# Reshaping an antibody interface against a DUF2922 protein

The starting design was an antibody Fv modelled against a DUF2922 domain-containing protein from Sporomusaceae, possibly a single domain of it. Every structure and binding effect described here was predicted by computation, not measured.

Target: MADTNTKTLELVFITEANKEVTVVVKDPKDGVTLAEAQAVMATIIAKNIFSSTSGDLVTAKEAQIRQLAITELT

Starting design: VH: QVQLVQSGAEVKKPGASVKVSCKASGYTFTDYRINWVRQAPGQGLEWMGWIAPINGKTNYAQKVQGRVTMTADTSTSTAYMDLRSLRSDDTAVYYCARYNTKKNRHAMDVWGQGTTVTVSS VL: DIVMTQTPLSLSVTPGQPASISCKSSQSLLDSNGDNYLYWYLQKPGQPPQLLIYKGSNRFSGVPDRFSGSGSGTDFTLKISRVEAEDVGIYYCMQDFDLPFTFGQGTKVEIK

Folding the sequences together gives this model.
């Protein structure tokens, strides 16, 4: 494995204007599940916590892990 | 299996109101918006608006703004469309449709069977 | 509002022959990610509309491969390579690029 391995969790939502908005969570716990991510996204939408220039969030589209591995050459 | 079942046909007089139901089954109701689309006899499809059941947010077509209220009951997985101050040109078949945006699909992928509303004296 | 214009409004096709339907939008339906927010629906006689093509060119699950969508931006085409009796009905294009969502006028396809 590389010397550095960083993860971000990307939560992709749809807005009132039918546009995509991504909320990025840095350093998510190891082993985060789709079910856990979906529960968080449902709470974010239901509580109307985030707003965008294209309106409030209305549905979840997807959740994904973006992982960067950096290997140092020696 | 994913299914939308609508309430039965209605006959109304001008000035009355109608409330059409759309019961969802086979999927998580709060994950998807419900669109309402109508079709006058011999005419094309006209989008009326949508509701997001998770938080009750709606968007209505300008043509029906002020006369329509769309609601959702998450305990029964049922969406409703209430159209008030009916006119003869509101005579149409009214459809509900699930709006699926997951996996980049962005489509009305499941439709109800339609509800005929007739407005006549 | 985005106006969707279909041509022709009516087609009469010999069974087994190809058919082509054009849909033109009053503004581009192409987003910055390269997705076209254009859809094709078929409404068979006495039935609700059913999804055929999403995002310009993707066949929905269970749709026969004789149906294909093409085009980008403002000009889109639905092709049926060999028309069958079960393909009879009214075809609609639709956009969800901007609110309000709008449909074309419909193209009636008949077998002659």
């Amino acid at each position: 494995m590389a010397d550095t391995n960083t993860k971000t969790l990307e939560l992709v939502f749809i807005t009132e204007a039918n546009k995509e908005v991504t909320v990025v969570v840095k350093d998510p716990k190891d082993g985060v599940t789709l079910a856990e991510a979906q529960a968080v996204m449902a709470t974010i939408i239901a509580k109307n916590i985030f707003s965008s220039t294209s309106g409030d969030l209305v549905t979840a589209k997807e959740a994904q892990i973006r992982q960067l591995a950096i290997t140092e050459l020696t | 299996q994913v299914q939308l079942v609508q309430s039965g046909a209605e006959v109304k007089k001008p000035g009355a109101s109608v409330k059409v139901s759309c019961k969802a089954s086979g999927y998580t109701f709060t994950d998807y918006r419900i669109n309402w689309v109508r079709q006058a006899p011999g005419q094309g499809l006209e989008w009326m608006g949508w509701i997001a059941p998770i938080n009750g947010k709606t968007n209505y077509a300008q043509k029906v703004q002020g006369r329509v209220t769309m609601t959702a009951d998450t305990s029964t997985s049922t969406a409703y469309m209430d159209l008030r101050s009916l006119r003869s040109d509101d005579t149409a078949v009214y459809y509900c449709a699930r709006y699926n945006t997951k996996k980049n699909r962005h489509a009305m992928d499941v439709w109800g069977q339609g509800t005929t509303v007739t407005v006549s004296s | 509002d985005i106006v969707m214009t279909q041509t022709p409004l009516s087609l009469s096709v010999t069974p087994g022959q190809p058919a082509s339907i054009s849909c033109k939008s009053s503004q581009s339906l192409l987003d910055s990610n390269g997705d076209n927010y254009l859809y094709w629906y078929l409404q068979k006689p006495g039935q609700p509309p059913q999804l055929l093509i999403y995002k310009g060119s993707n066949r929905f699950s269970g749709v026969p491969d004789r149906f294909s969508g093409s085009g980008s931006g403002t000009d889109f085409t639905l092709k049926i390579s060999r028309v069958e009796a079960e393909d009879v009905g009214i075809y609609y294009c639709m956009q969800d690029f901007d609110l309000p969502f709008t449909f074309g006028q419909g193209t009636k396809v008949e077998i002659k």

Numbering is sequential along each chain, and antibody residues are marked heavy or light.

CDR-H2 spanned a target helix and a nearby strand. Heavy I54 rested on target A42, I45 and A46 in the helix, while heavy W50, A52 and K57 gathered around target V58. CDR-H3 reached target I14 and K61, and CDR-L3 lay along target A17, N18 and K19. Each variant was built on, and compared with, the reference: the best design so far, initially the start.

## 1. Heavy Y32F / light D96E

Heavy Y32 grazed target T59, and the backbone of light D96 hydrogen-bonded to target N18. Predicted binding was reduced. The variant could not be placed reliably, so contacts could not explain the loss, and neither substitution could be singled out.

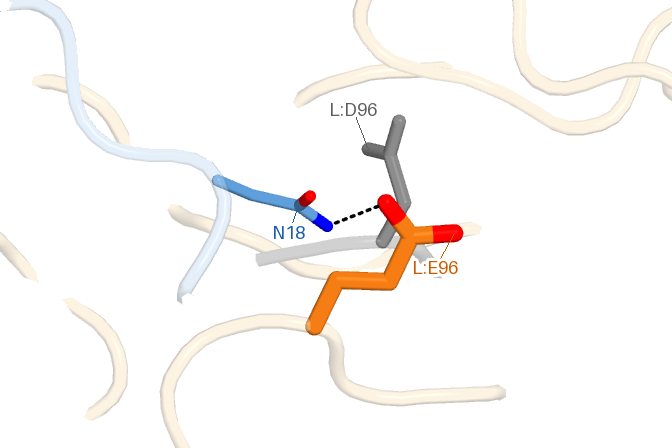
Light D96E beside target N18, with the old side chain gray, the new one orange and the target blue. These views use one predicted model apiece and draw its polar contacts as dashes; the description keeps to bonds found in a majority of the models.

## 2. Light F101N

Light F101 in CDR-L3 leaned against target N18. Its replacement was predicted to be harmless but was not carried forward. Asparagine made no lasting contact, and the loop lost other links to target A17 and N18. Gains by CDR-H3 at target E20 and K61 may have compensated.

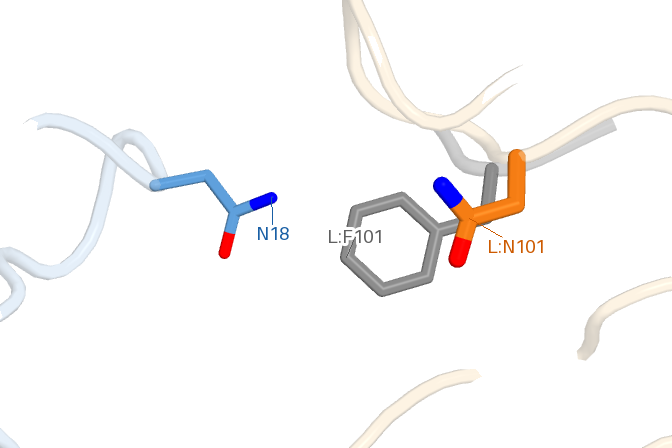
Light F101N with target N18.

## 3. Heavy K57N

Heavy K57 lay along target E16, D56 and V58, forming a salt bridge with the aspartate. The variant scored below the reference. No dependable pose emerged, but a short, neutral asparagine would presumably give up both the charge pairing and much of the packing.

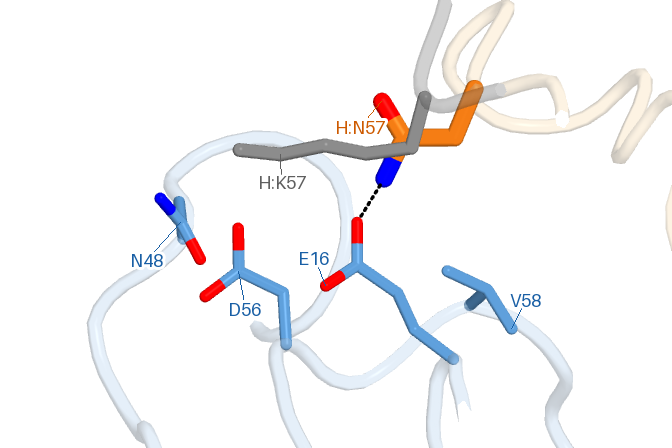
Heavy K57N with target E16, N48, D56 and V58.

## 4. Heavy T101V

Heavy T101 in CDR-H3 touched target I14, a strand residue. Predicted binding was improved, and this variant became the reference. Valine met both target I14 and K61, while heavy H106 gained hydrogen bonds to target E20 and K61. Exchanging a hydroxyl for a methyl preserves size, and probably suited the nonpolar surface offered by isoleucine and the stem of lysine.

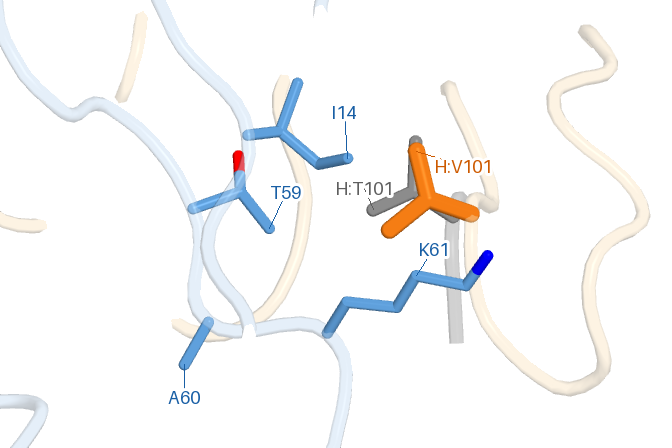
Heavy T101V with target I14, T59, A60 and K61.

## 5. Heavy R33L / heavy H106D

Heavy R33 in CDR-H1 hydrogen-bonded to target N18 and touched target V58. Heavy H106 in CDR-H3 hydrogen-bonded to target E20 and K61. The pair was predicted to stabilize the complex, and both substitutions were kept.

Leucine covered target V58 and T59, and aspartate formed a salt bridge with target K61, although close to the negative target E20. Heavy D31 and N59 gained hydrogen bonds, while heavy Y99 lost its hold on target N18. Nonpolar packing, charge pairing or both could account for the gain.

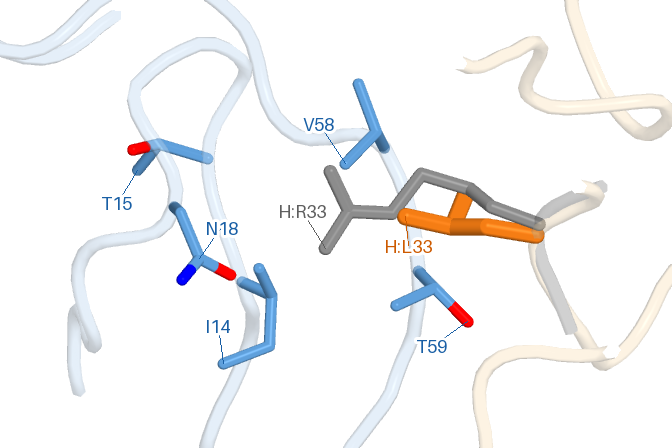
Heavy R33L with target I14, T15, N18, V58 and T59.

## 6. Heavy N55D

Heavy N55 in CDR-H2 hydrogen-bonded to the backbone of target I45 and L57. This variant was expected to be a much weaker binder. It had no trustworthy pose. Aspartate matches asparagine in shape, but its side chain cannot donate hydrogen bonds, so it probably left a negative charge facing backbone carbonyls.

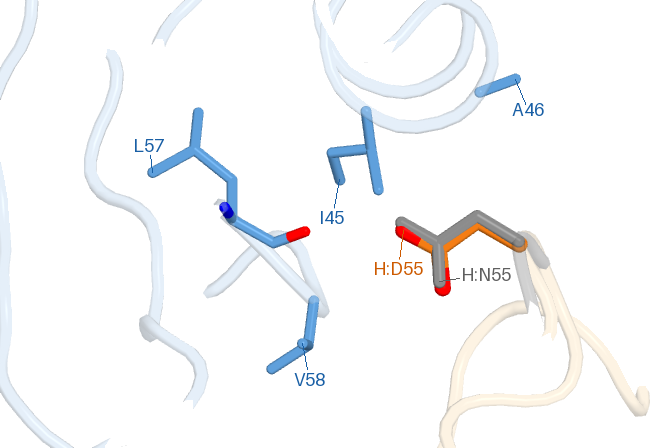
Heavy N55D laid onto the earlier design's pose, with target I45, A46, L57 and V58.

## 7. Heavy Y99N

Heavy Y99 in CDR-H3 only brushed target N18. The substitution was predicted to be harmful. Asparagine held no steady contact, and heavy N104 lost its hydrogen bond to target K61. The aromatic ring may have supported the loop's shape, a role that direct contacts would understate.

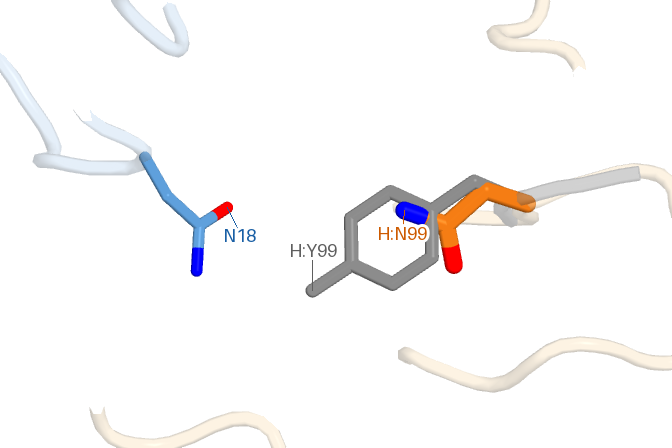
Heavy Y99N with target N18.

## 8. Heavy N59Y / heavy N104E

Heavy N59 in CDR-H2 hydrogen-bonded to the backbone of target E16, and heavy N104 in CDR-H3 to target K61. Together the substitutions reduced predicted binding. Both bonds disappeared: tyrosine merely skimmed target E16, and glutamate sat near the like charge of target E62. Either the lost bonds or the repulsion could have been responsible.

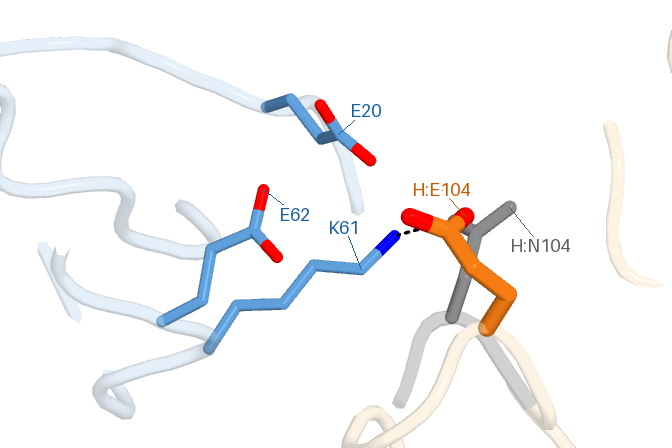
Heavy N104E with target E20, K61 and E62.

## 9. Heavy L33A

Heavy L33 covered target V58 and T59. Shortening it was predicted to destabilize the complex. Alanine scarcely reached target T59, and heavy D31 lost its backbone hydrogen bond to that residue. This position apparently needed enough bulk to reach the strand.

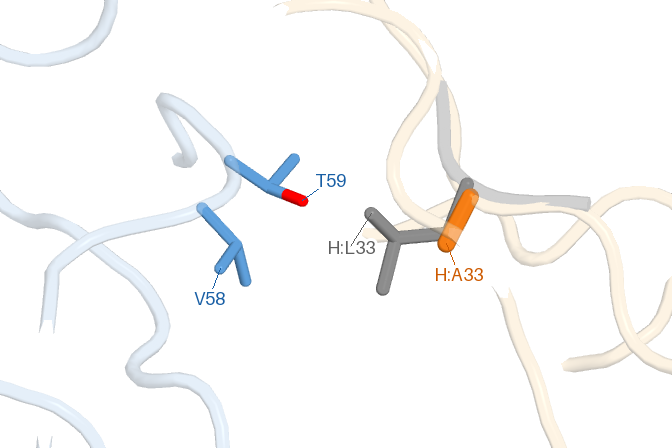
Heavy L33A with target V58 and T59.

## 10. Heavy D31N / light F97L

Heavy D31 in CDR-H1 bonded to target T59 through its own backbone, and light F97 in CDR-L3 grazed target K19. Predicted binding was unchanged, and the reference stayed. Asparagine kept the bond, while leucine lightly touched target N18 and K19. Backbone bonds and glancing contacts probably asked little of these side chains.

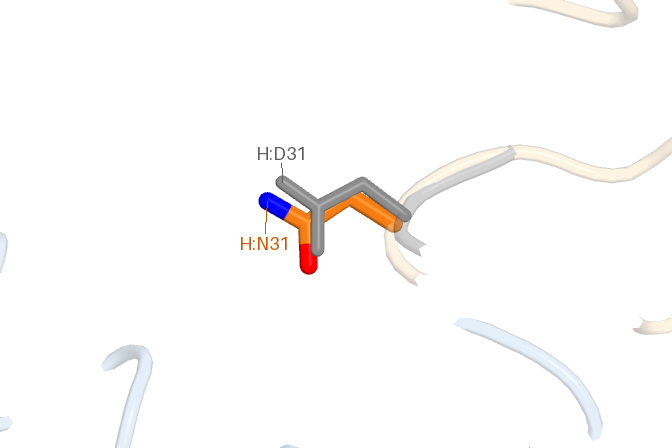
Heavy D31N, with no target residue near enough to draw.

## 11. Heavy K57R / light K55E

Heavy K57 paired with target D56 and touched target E16 and V58, while light K55 in CDR-L2 sat near the like charge of target K61. The variant scored about level with the reference and was not adopted.

Arginine formed salt bridges with target E16 and D56, and glutamate found no stable partner. Heavy N104 and D106 lost their bonds to target K61, although the aspartate also escaped target E20. Gains and losses may have cancelled.

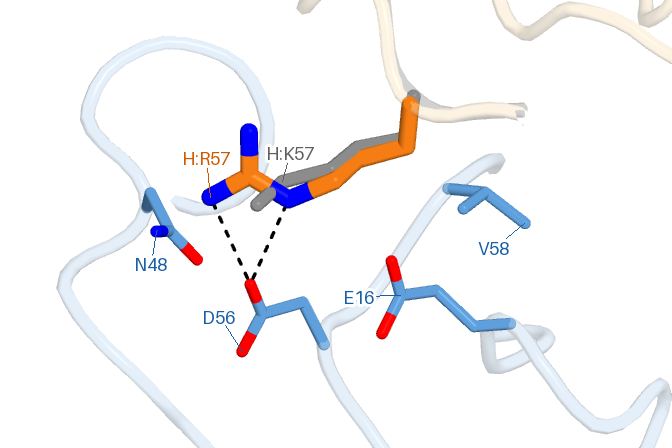
Heavy K57R with target E16, N48, D56 and V58.

## 12. Heavy W50K

In the reference, heavy W50 rested against target E16 and N18. The lysine variant was expected to be a stronger binder and became the new reference.

Lysine hydrogen-bonded to the backbone of target E16, which heavy N59 ceased to do. Heavy Y99 regained its bond and packing with target N18 as light L99 left that residue, and heavy V101 reached target T59. A slender, flexible donor may have let the neighbouring side chains settle better than the bulky ring had.

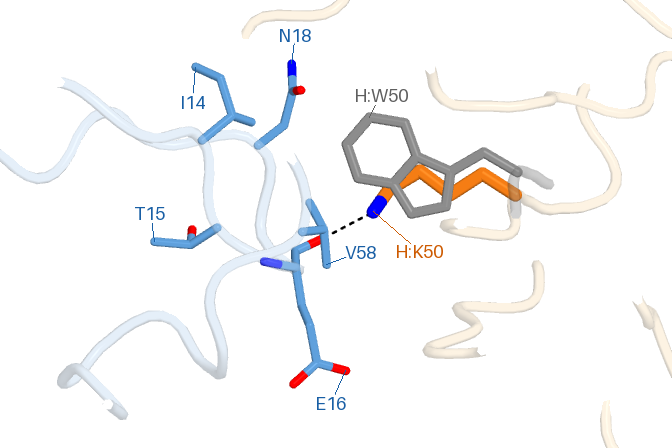
Heavy W50K with target I14, T15, E16, N18 and V58.

## 13. Heavy I54Y

Heavy I54 nestled against target A42, I45 and A46. The variant scored far below the reference. It could not be positioned with confidence, but tyrosine was probably too large for this shallow, nonpolar patch of helix.

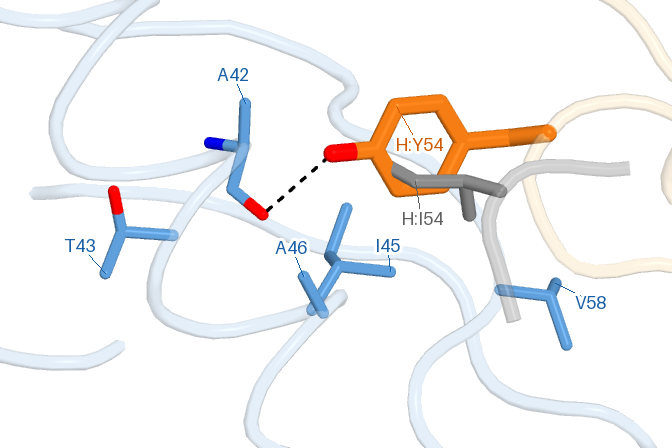
Heavy I54Y with target A42, T43, I45, A46 and V58.

## 14. Heavy K57Y / light D96Y

Heavy K57 touched target V58 and formed a salt bridge with target D56, while the backbone of light D96 bonded to target N18. Predicted binding was sharply reduced. No reliable pose was obtained. Losing the positive charge would fit the earlier asparagine and arginine results at heavy position 57, but the light substitution may also have contributed.

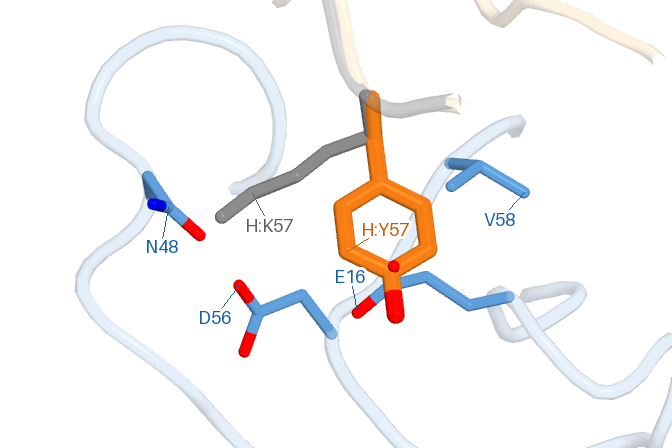
Heavy K57Y laid onto the earlier design's pose, with target E16, N48, D56 and V58.

## 15. Heavy N104D / heavy D106F

Both residues engaged target K61, heavy N104 by a hydrogen bond and heavy D106 by a salt bridge. The pair was predicted to be harmful. Neither replacement kept a steady contact, and heavy V101 lost target T59 and K61. Since variant 11 shed the same polar bonds without a net cost, the wider loss of CDR-H3 packing may have mattered here.

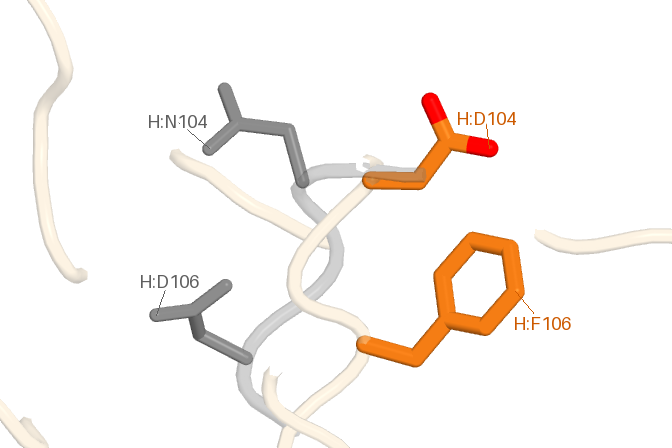
Heavy N104D / heavy D106F, with the old binder laid onto the new pose and no target residue near enough to draw.

## The resulting design

Variant 12 was the best overall, carrying heavy R33L/W50K/T101V/H106D and the original light chain. It scored far above the start, and its interface was predicted with moderate confidence.

Final design: VH: QVQLVQSGAEVKKPGASVKVSCKASGYTFTDYLINWVRQAPGQGLEWMGKIAPINGKTNYAQKVQGRVTMTADTSTSTAYMDLRSLRSDDTAVYYCARYNVKKNRDAMDVWGQGTTVTVSS VL: DIVMTQTPLSLSVTPGQPASISCKSSQSLLDSNGDNYLYWYLQKPGQPPQLLIYKGSNRFSGVPDRFSGSGSGTDFTLKISRVEAEDVGIYYCMQDFDLPFTFGQGTKVEIK

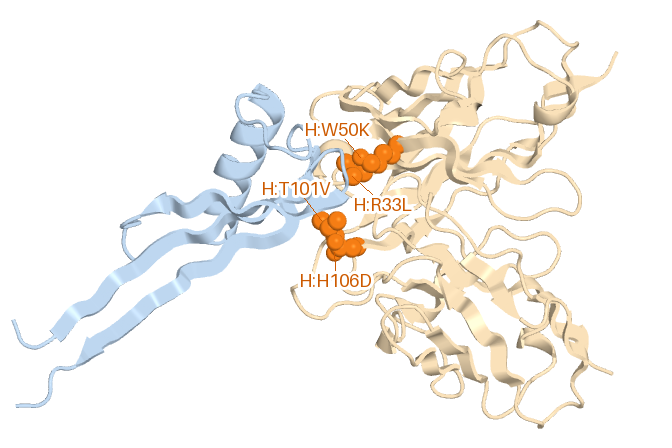
The whole final complex, with the target pale blue, the binder pale orange and side chains that differ from the start as orange spheres.

## What this target wants from a binder

In CDR-H2, the predictions favored a compact hydrophobe at heavy 54 against the target helix, a neutral hydrogen-bond donor at heavy 55, and a long, positive side chain at heavy 57 near target D56. At heavy 50, they preferred lysine, which reached the backbone of target E16, to tryptophan.

Along the target strands, they favored aliphatic packing from heavy L33 and V101, an aromatic ring at heavy 99 and, less certainly, polar partners for target K61 at heavy 104 and 106. Heavy 31 and light 97 and 101 tolerated the substitutions tried. Light D96 was never changed alone, so its needs remained unresolved.

The predictions argued most strongly against a large ring at heavy 54 or an acid at heavy 55. They also disfavored removing the charge at heavy 57 and placing small side chains at heavy 33 or 99.